# Tuning an antibody against an ASCH domain protein

The starting design is an antibody Fv whose VH and VL domains both rest on a largely helical patch of an ASCH domain-containing protein from the Parcubacteria group.

Target: MNTHTLHLNSSPFNKILDGLKTIESRLNDEKRRGFSVGDQLIFINRENGAEIQSTIIALHHFPSFTNLFFNLPNEKFGGESFEVLLQEINQFYSSEDEKCWGVVGIEFKINSHSI

Starting design: VH: QVQLQESGPGLVAPSQSLSITCTVSGFSLTDYNVNWVRQPPGKGLEWLGMILFDGRLEYNSALKSRLSISKDNSKSQVFLKMNSLHTDDTARYYCARVENLANDYWGQGTTVTVSS VL: DIVLTQSPASLSASVGETVTITCRASGNILKLLAWYQQKQGKSPQLLVYYASELADGVPSRFSGSGSGTQYSLKINSLQPDDFGSYYCQHLGHISTFGGGTKLEIK

In silico complex, binder last:
Amino acid sequence: MNTHTLHLNSSPFNKILDGLKTIESRLNDEKRRGFSVGDQLIFINRENGAEIQSTIIALHHFPSFTNLFFNLPNEKFGGESFEVLLQEINQFYSSEDEKCWGVVGIEFKINSHSI
Amino acid sequence: QVQLQESGPGLVAPSQSLSITCTVSGFSLTDYNVNWVRQPPGKGLEWLGMILFDGRLEYNSALKSRLSISKDNSKSQVFLKMNSLHTDDTARYYCARVENLANDYWGQGTTVTVSS
Amino acid sequence: DIVLTQSPASLSASVGETVTITCRASGNILKLLAWYQQKQGKSPQLLVYYASELADGVPSRFSGSGSGTQYSLKINSLQPDDFGSYYCQHLGHISTFGGGTKLEIK
């Protein structure tokens, strides 16, 4: 069992905290290829340093973000539509990067502390 | 080899229902989405709906109230049902595999004639 | 829902000519556009996906282009085998086809 960290802006971070977002999408680069189901995943709000601890419950591999957002339930990405999700992600990643690495939807469950 | 083959009733009366079976081979329905498309005689292509690999459904909004798509993964079959038929529903009906958000393989289609 | 307006509705051209068929979308479709060729009595066949990617086995004289709301299919150096109907398609949440273009070779 390994522990990984991902930094997020406040908006997606708060959507995770509110339970609206349960899949994070990334290039399947060398870092993400080290992720396994059952690993710990800590989200860090890059603006204020807050943390959410979670457990990876599924890894969804696709050749592109278009395929990922088309084929996975949109509500798991924070309630945005397919078109909005795709427009937003295209601002950050090139098609060359997608062809080189592929993409991954990292599905997670927020860790609960019960007594 | 990837293949899709439609089988349907041929002739159906108005106000009745049609049922079409798409039998696939060379790929698993748990890995690919499948579209339904029809073509009235001498007219263009009309998208009817899609069943995704995980069973989720999308329908043509104008036809949604009359359409039902389902599948049986173990039998490699996708099903289309359309209720309350009109003569305008006379068409050749196709199923097609989805890859890269396009239909890369098509069945030969089956003709359904809606006539009294 | 997205509406695709395809033009022209019909077209006649000679072998060796270059033709262009256009497809206009009612909203931004993010290059999620495919082109199909359908010969009479046959099923459609994929030519282009993602607006500009050529499907396997399709001759290089076919090319797609466009972005946003405006897309085109270009056929260089028409061959007798190129006659038939051509359709554009957007496959998003809701899929739709253009009205088709019938290409007749003189």

Every structure and binding effect described here is a computational prediction, with nothing measured. Numbering runs sequentially along each chain, and residues without a VH or VL label belong to the target.

VH Met50, VH Leu101 and VL Leu91 gather around Phe70. VH Asn33 and VH Phe53 meet Asn71, while VH Arg56 reaches the adjoining loop. VL Leu30 and VL Leu32 cover the helical stretch from Phe82 to Gln87, and VL His93 hydrogen-bonds to Asn74. Each variant is made from, and compared with, the working design, meaning the best one so far.

## VL K31N

Problem: What happens when a CDR-L1 lysine becomes a shorter, neutral asparagine?

Solution: K31N leaves predicted binding essentially unchanged, and the working design stays. Neither residue makes lasting contact with the target, which probably explains the indifference. Elsewhere, VL Tyr50 replaces VL Leu32 against Thr66, and VL His93 loses its bond to Asn74.

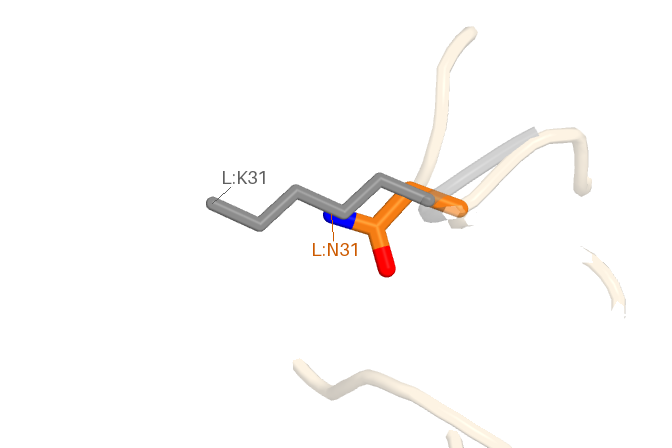
VL K31N, with the old side chain gray and the new one orange; target residues, blue in these close-ups, are too distant to appear. Each close-up shows one of several predicted models, with close polar atoms joined by dashes; only those that persist from model to model count as bonds in the text.

## VL L30I

Problem: How does isoleucine compare with its isomer leucine in CDR-L1?

Solution: L30I ranks lower and is dropped. VL Leu30 lies against Glu83, Leu86 and Gln87, but isoleucine misses Glu83. Branching closer to the backbone may fit this helix less well. The contacts of VH Arg56 with Leu72 and VL His93 with Asn74 also disappear.

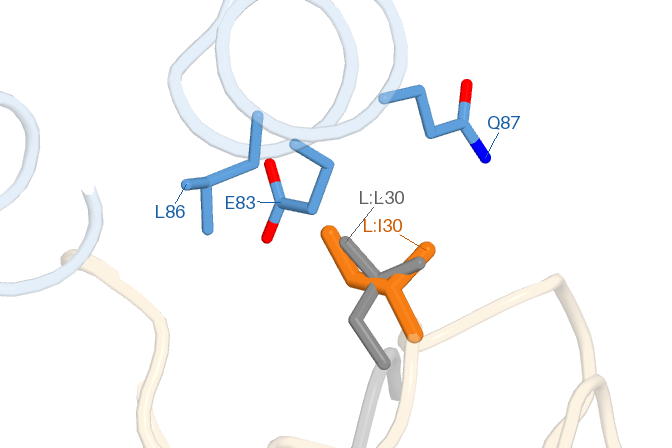
VL L30I beside Glu83, Leu86 and Gln87.

## VL L91R

Problem: What does arginine do in place of a CDR-L3 leucine?

Solution: L91R brings a predicted loss and is discarded. VL Leu91 rests against Phe70, whereas the variant cannot be placed reliably on the target, so its contacts are unknown. Burying a charge in these nonpolar surroundings is a plausible cost.

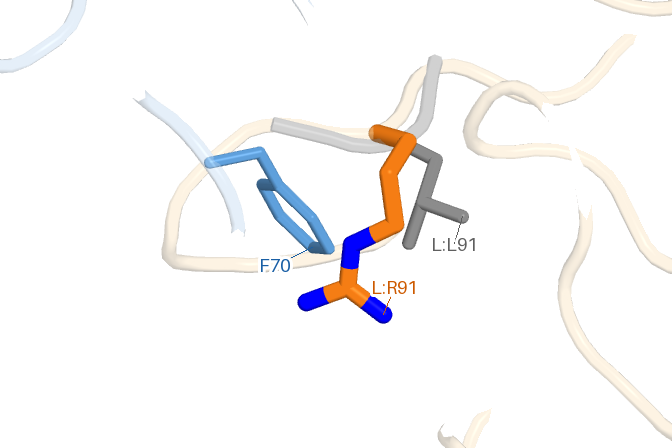
VL L91R near Phe70.

## VL L32M

Problem: How does flexible methionine compare with leucine at this CDR-L1 position?

Solution: L32M is inferior by the score and is not kept. VL Leu32 touches Thr66 and Phe82. With methionine the modelled binding arrangement is uncertain, so it is only a guess that leucine's compact, branched shape fits better.

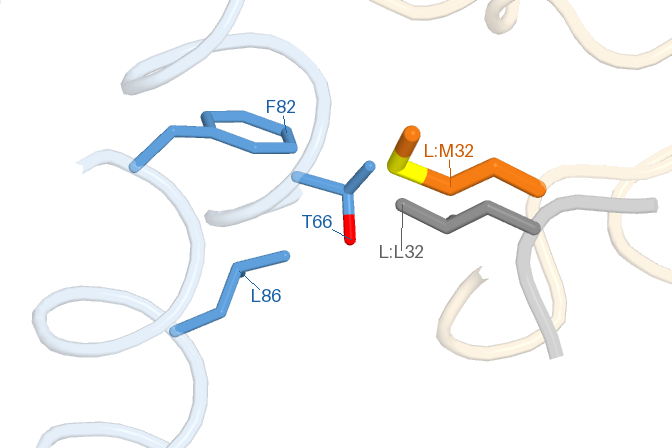
VL L32M with Thr66, Phe82 and Leu86.

## VH V98L

Problem: What follows from lengthening a CDR-H3 valine to leucine?

Solution: V98L is predicted to improve binding and enters the working design. Valine has no consistent contact with the target, but leucine reaches Phe70, probably burying more of the ring. VL Leu91 eases away from that ring. As with VL K31N, VL Tyr50 takes over Thr66 from VL Leu32 and VL His93 releases Asn74. Those shifts brought no gain there, which points to the new leucine contact as the cause here.

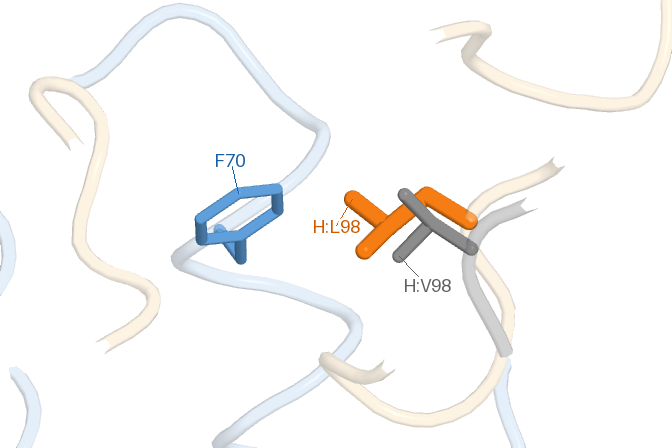
VH V98L next to Phe70.

## VH L52F

Problem: What is the effect of an aromatic ring in place of a CDR-H2 leucine?

Solution: L52F ranks higher and joins VH V98L in the working design. Leucine only grazes Phe70 and Asn71, while phenylalanine sits against both. The larger ring appears to fill spare room without displacing other contacts.

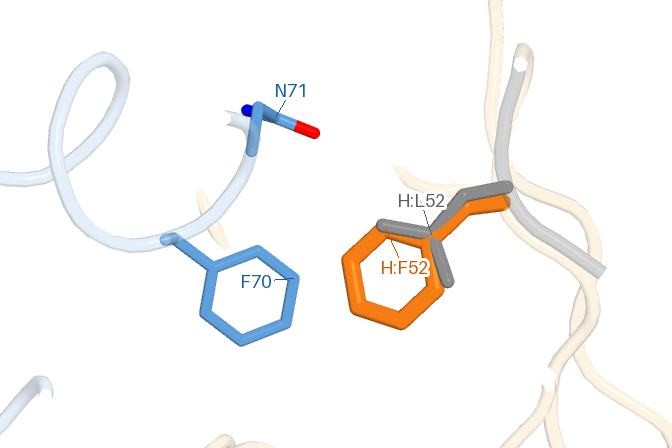
VH L52F with Phe70 and Asn71.

## VH D54Y

Problem: How does the design respond when a CDR-H2 aspartate becomes tyrosine?

Solution: D54Y is predicted to impair binding, so aspartate stays. Where aspartate merely brushes Pro73, tyrosine lies against Leu72 and Pro73. However, VH Arg56 loses both its hydrogen bond to the Asn71 backbone and its contact with Pro73. The ring seems to displace a more valuable neighbour.

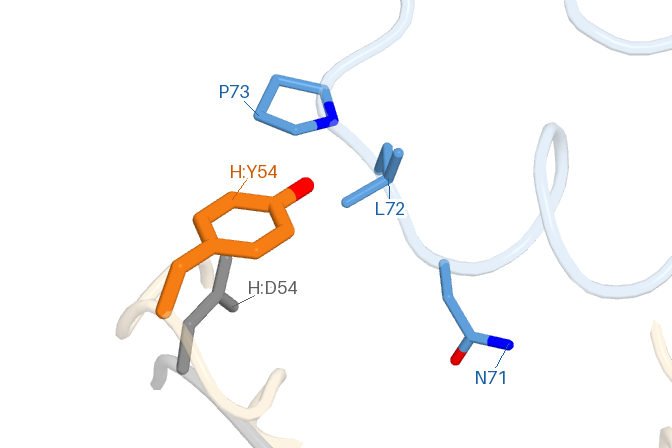
VH D54Y beside Asn71, Leu72 and Pro73.

## VL H93K

Problem: What changes when a CDR-L3 histidine becomes lysine?

Solution: H93K yields a predicted gain and is carried forward. In the working design, histidine touches Phe70 and hydrogen-bonds to its backbone. Lysine keeps these interactions and adds bonds to the backbones of Phe69 and Leu72, and to Asn74. Backbone carbonyls at the end of a helix often lack partners, and lysine's charged amino group is likely well placed to satisfy them.

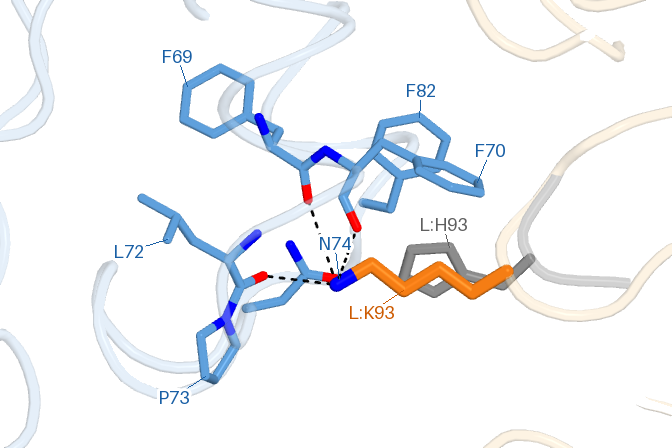
VL H93K among Phe69, Phe70, Leu72 and Asn74.

## VL L91W

Problem: How does bulky tryptophan fare in place of this CDR-L3 leucine?

Solution: L91W ranks about level with the working design and is not adopted. VL Leu91 by now only skims Phe70 and Phe82, and tryptophan makes fuller contact with Phe70. Meanwhile VL Lys93 picks up Phe82 but loses its bond to the Phe69 backbone, so the effects may cancel. Given the arginine result, this position seems to tolerate nonpolar bulk better than a positive charge.

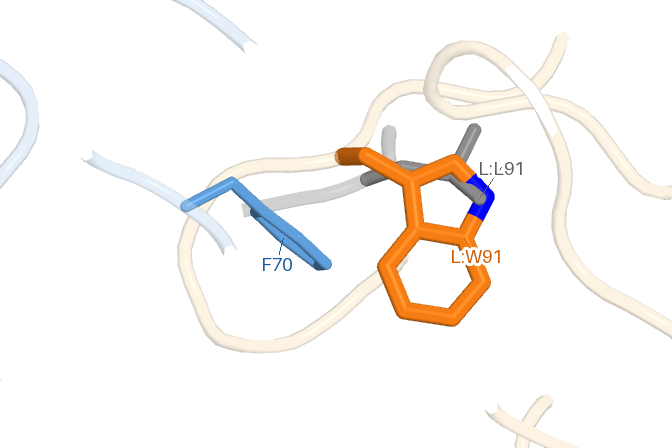
VL L91W against Phe70.

## VH E58R

Problem: What comes of reversing a charge in CDR-H2?

Solution: E58R ranks lower, and glutamate remains. Neither side chain engages the target consistently, so the effect is presumably indirect. VL Lys93 loses its bonds to the Phe69 and Phe70 backbones and VH Arg56 leaves Leu72, although VL Leu91 regains Phe70. The extra positive charge may unsettle those basic residues.

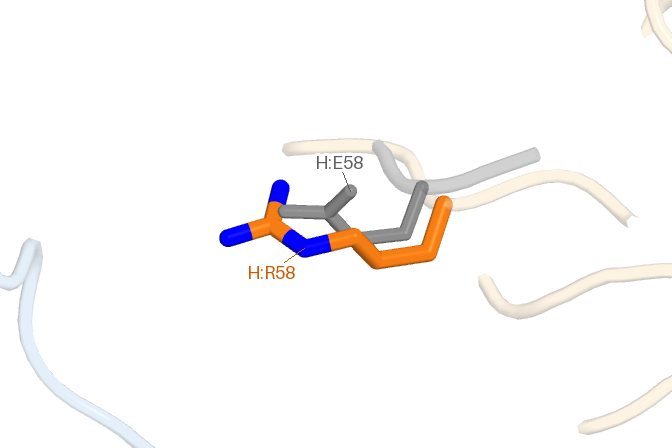
VH E58R, with no target residue near enough to be drawn.

## VL K93F

Problem: What happens if the CDR-L3 lysine gives way to phenylalanine?

Solution: K93F causes a large predicted loss and is rejected. The ring lies against Phe70, Asn74 and Phe82, but all of lysine's hydrogen bonds vanish, and VH Arg56 slips off Leu72. Covering backbone carbonyls without offering a donor is probably costly, even with aromatic neighbours to lean on.

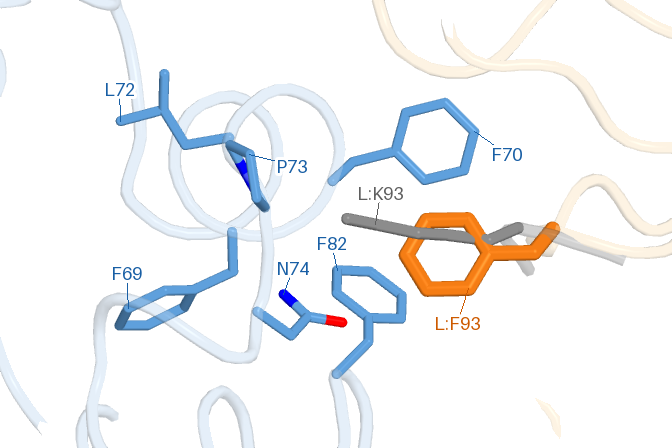
VL K93F among Phe69, Phe70, Leu72, Asn74 and Phe82.

## VH R56V

Problem: How does a small valine compare with arginine in CDR-H2?

Solution: R56V is inferior by the score, so the working design is unchanged. VH Arg56 hydrogen-bonds to the Asn71 backbone and lies along Leu72 and Pro73. Valine keeps none of this, apparently being too short to reach and having no side-chain donor.

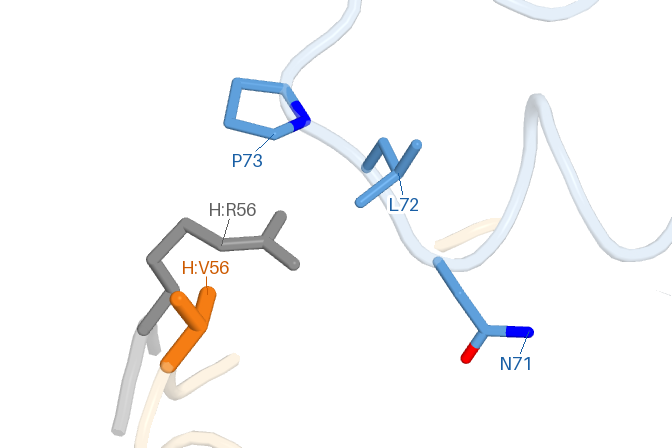
VH R56V opposite Asn71, Leu72 and Pro73.

## VH R56L

Problem: And what of leucine at the same position?

Solution: R56L is predicted to weaken binding and is set aside. Leucine reaches Pro73, but the Leu72 contact and the Asn71 backbone bond are gone, and VL Tyr50 loses Thr66. Together with VH R56V and VH D54Y, this suggests that nonpolar contact with the loop cannot replace arginine's hydrogen bond.

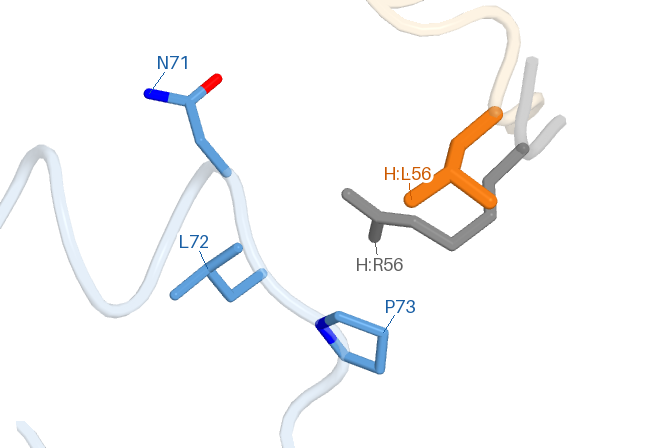
VH R56L near Asn71, Leu72 and Pro73.

## VL K93R

Problem: How does arginine compare with lysine, its fellow cation, in CDR-L3?

Solution: K93R ranks lower, so lysine is retained. Arginine still bonds to Asn74 and the backbones of Phe70 and Leu72, but it gives up the Phe69 bond and the packing against Phe70. VH Arg56 also loses Leu72. Charge alone seems insufficient: the broad, flat guanidinium probably fits less well than lysine's compact tip.

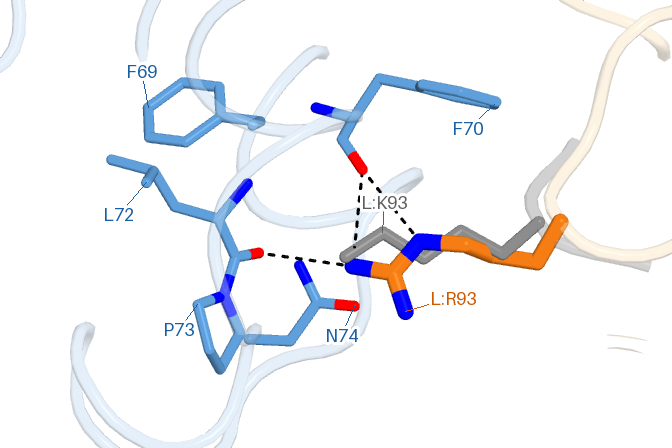
VL K93R with Phe69, Phe70, Leu72 and Asn74.

## VL G92S

Problem: What does a small polar side chain do in place of a CDR-L3 glycine?

Solution: G92S makes no appreciable difference to the ranking, and glycine stays. Glycine lies at the fringe of Phe70 and Phe82. Serine touches Phe82 and hydrogen-bonds to Glu83, while VL Leu91 returns to Phe70. The contacts do not explain why these additions bring no predicted gain.

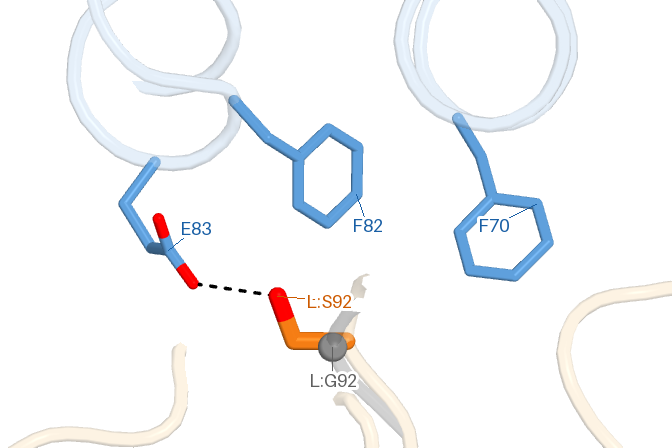
VL G92S beside Phe70, Phe82 and Glu83.

## The resulting design

The best design combines VH L52F/V98L with VL H93K. It ranks far above the start, and its interface is predicted with confidence.

Final design: VH: QVQLQESGPGLVAPSQSLSITCTVSGFSLTDYNVNWVRQPPGKGLEWLGMIFFDGRLEYNSALKSRLSISKDNSKSQVFLKMNSLHTDDTARYYCARLENLANDYWGQGTTVTVSS VL: DIVLTQSPASLSASVGETVTITCRASGNILKLLAWYQQKQGKSPQLLVYYASELADGVPSRFSGSGSGTQYSLKINSLQPDDFGSYYCQHLGKISTFGGGTKLEIK

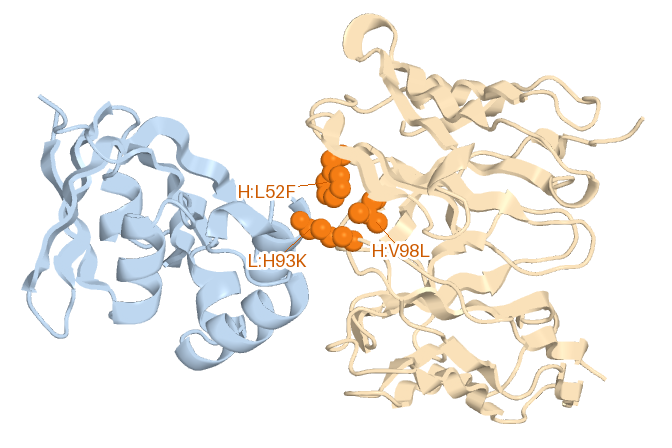
The final complex, with the target pale blue, the binder pale orange and the side chains that differ from the start as orange spheres.

## What this target wants

The predictions favor a nonpolar enclosure for Phe70, formed by VH Met50, Phe52, Leu98 and Leu101. Larger hydrophobic side chains help at VH 52 and 98, where the originals fall short of the ring. On the VL side, Leu30 and Leu32 cover the helix from Phe82 to Gln87, and both are preferred to the close substitutes tried. VH Asn33 and Phe53 hold Asn71, and VL Tyr50 meets Thr66 and Asn67, though these binder positions were not varied.

Along the backbone from Phe69 to Leu72, the predictions favor long, positively charged hydrogen-bond donors: lysine at VL 93, which also reaches Asn74, and arginine at VH 56. They disfavor hydrophobic replacements for either, most strongly phenylalanine at VL 93. They also disfavor arginine at VL 91, VL 93 or VH 58, and tyrosine at VH 54. Extra contacts alone, as with VL Trp91 or VL Ser92, do not ensure a predicted gain, so check what each mutation does to the interactions already in place.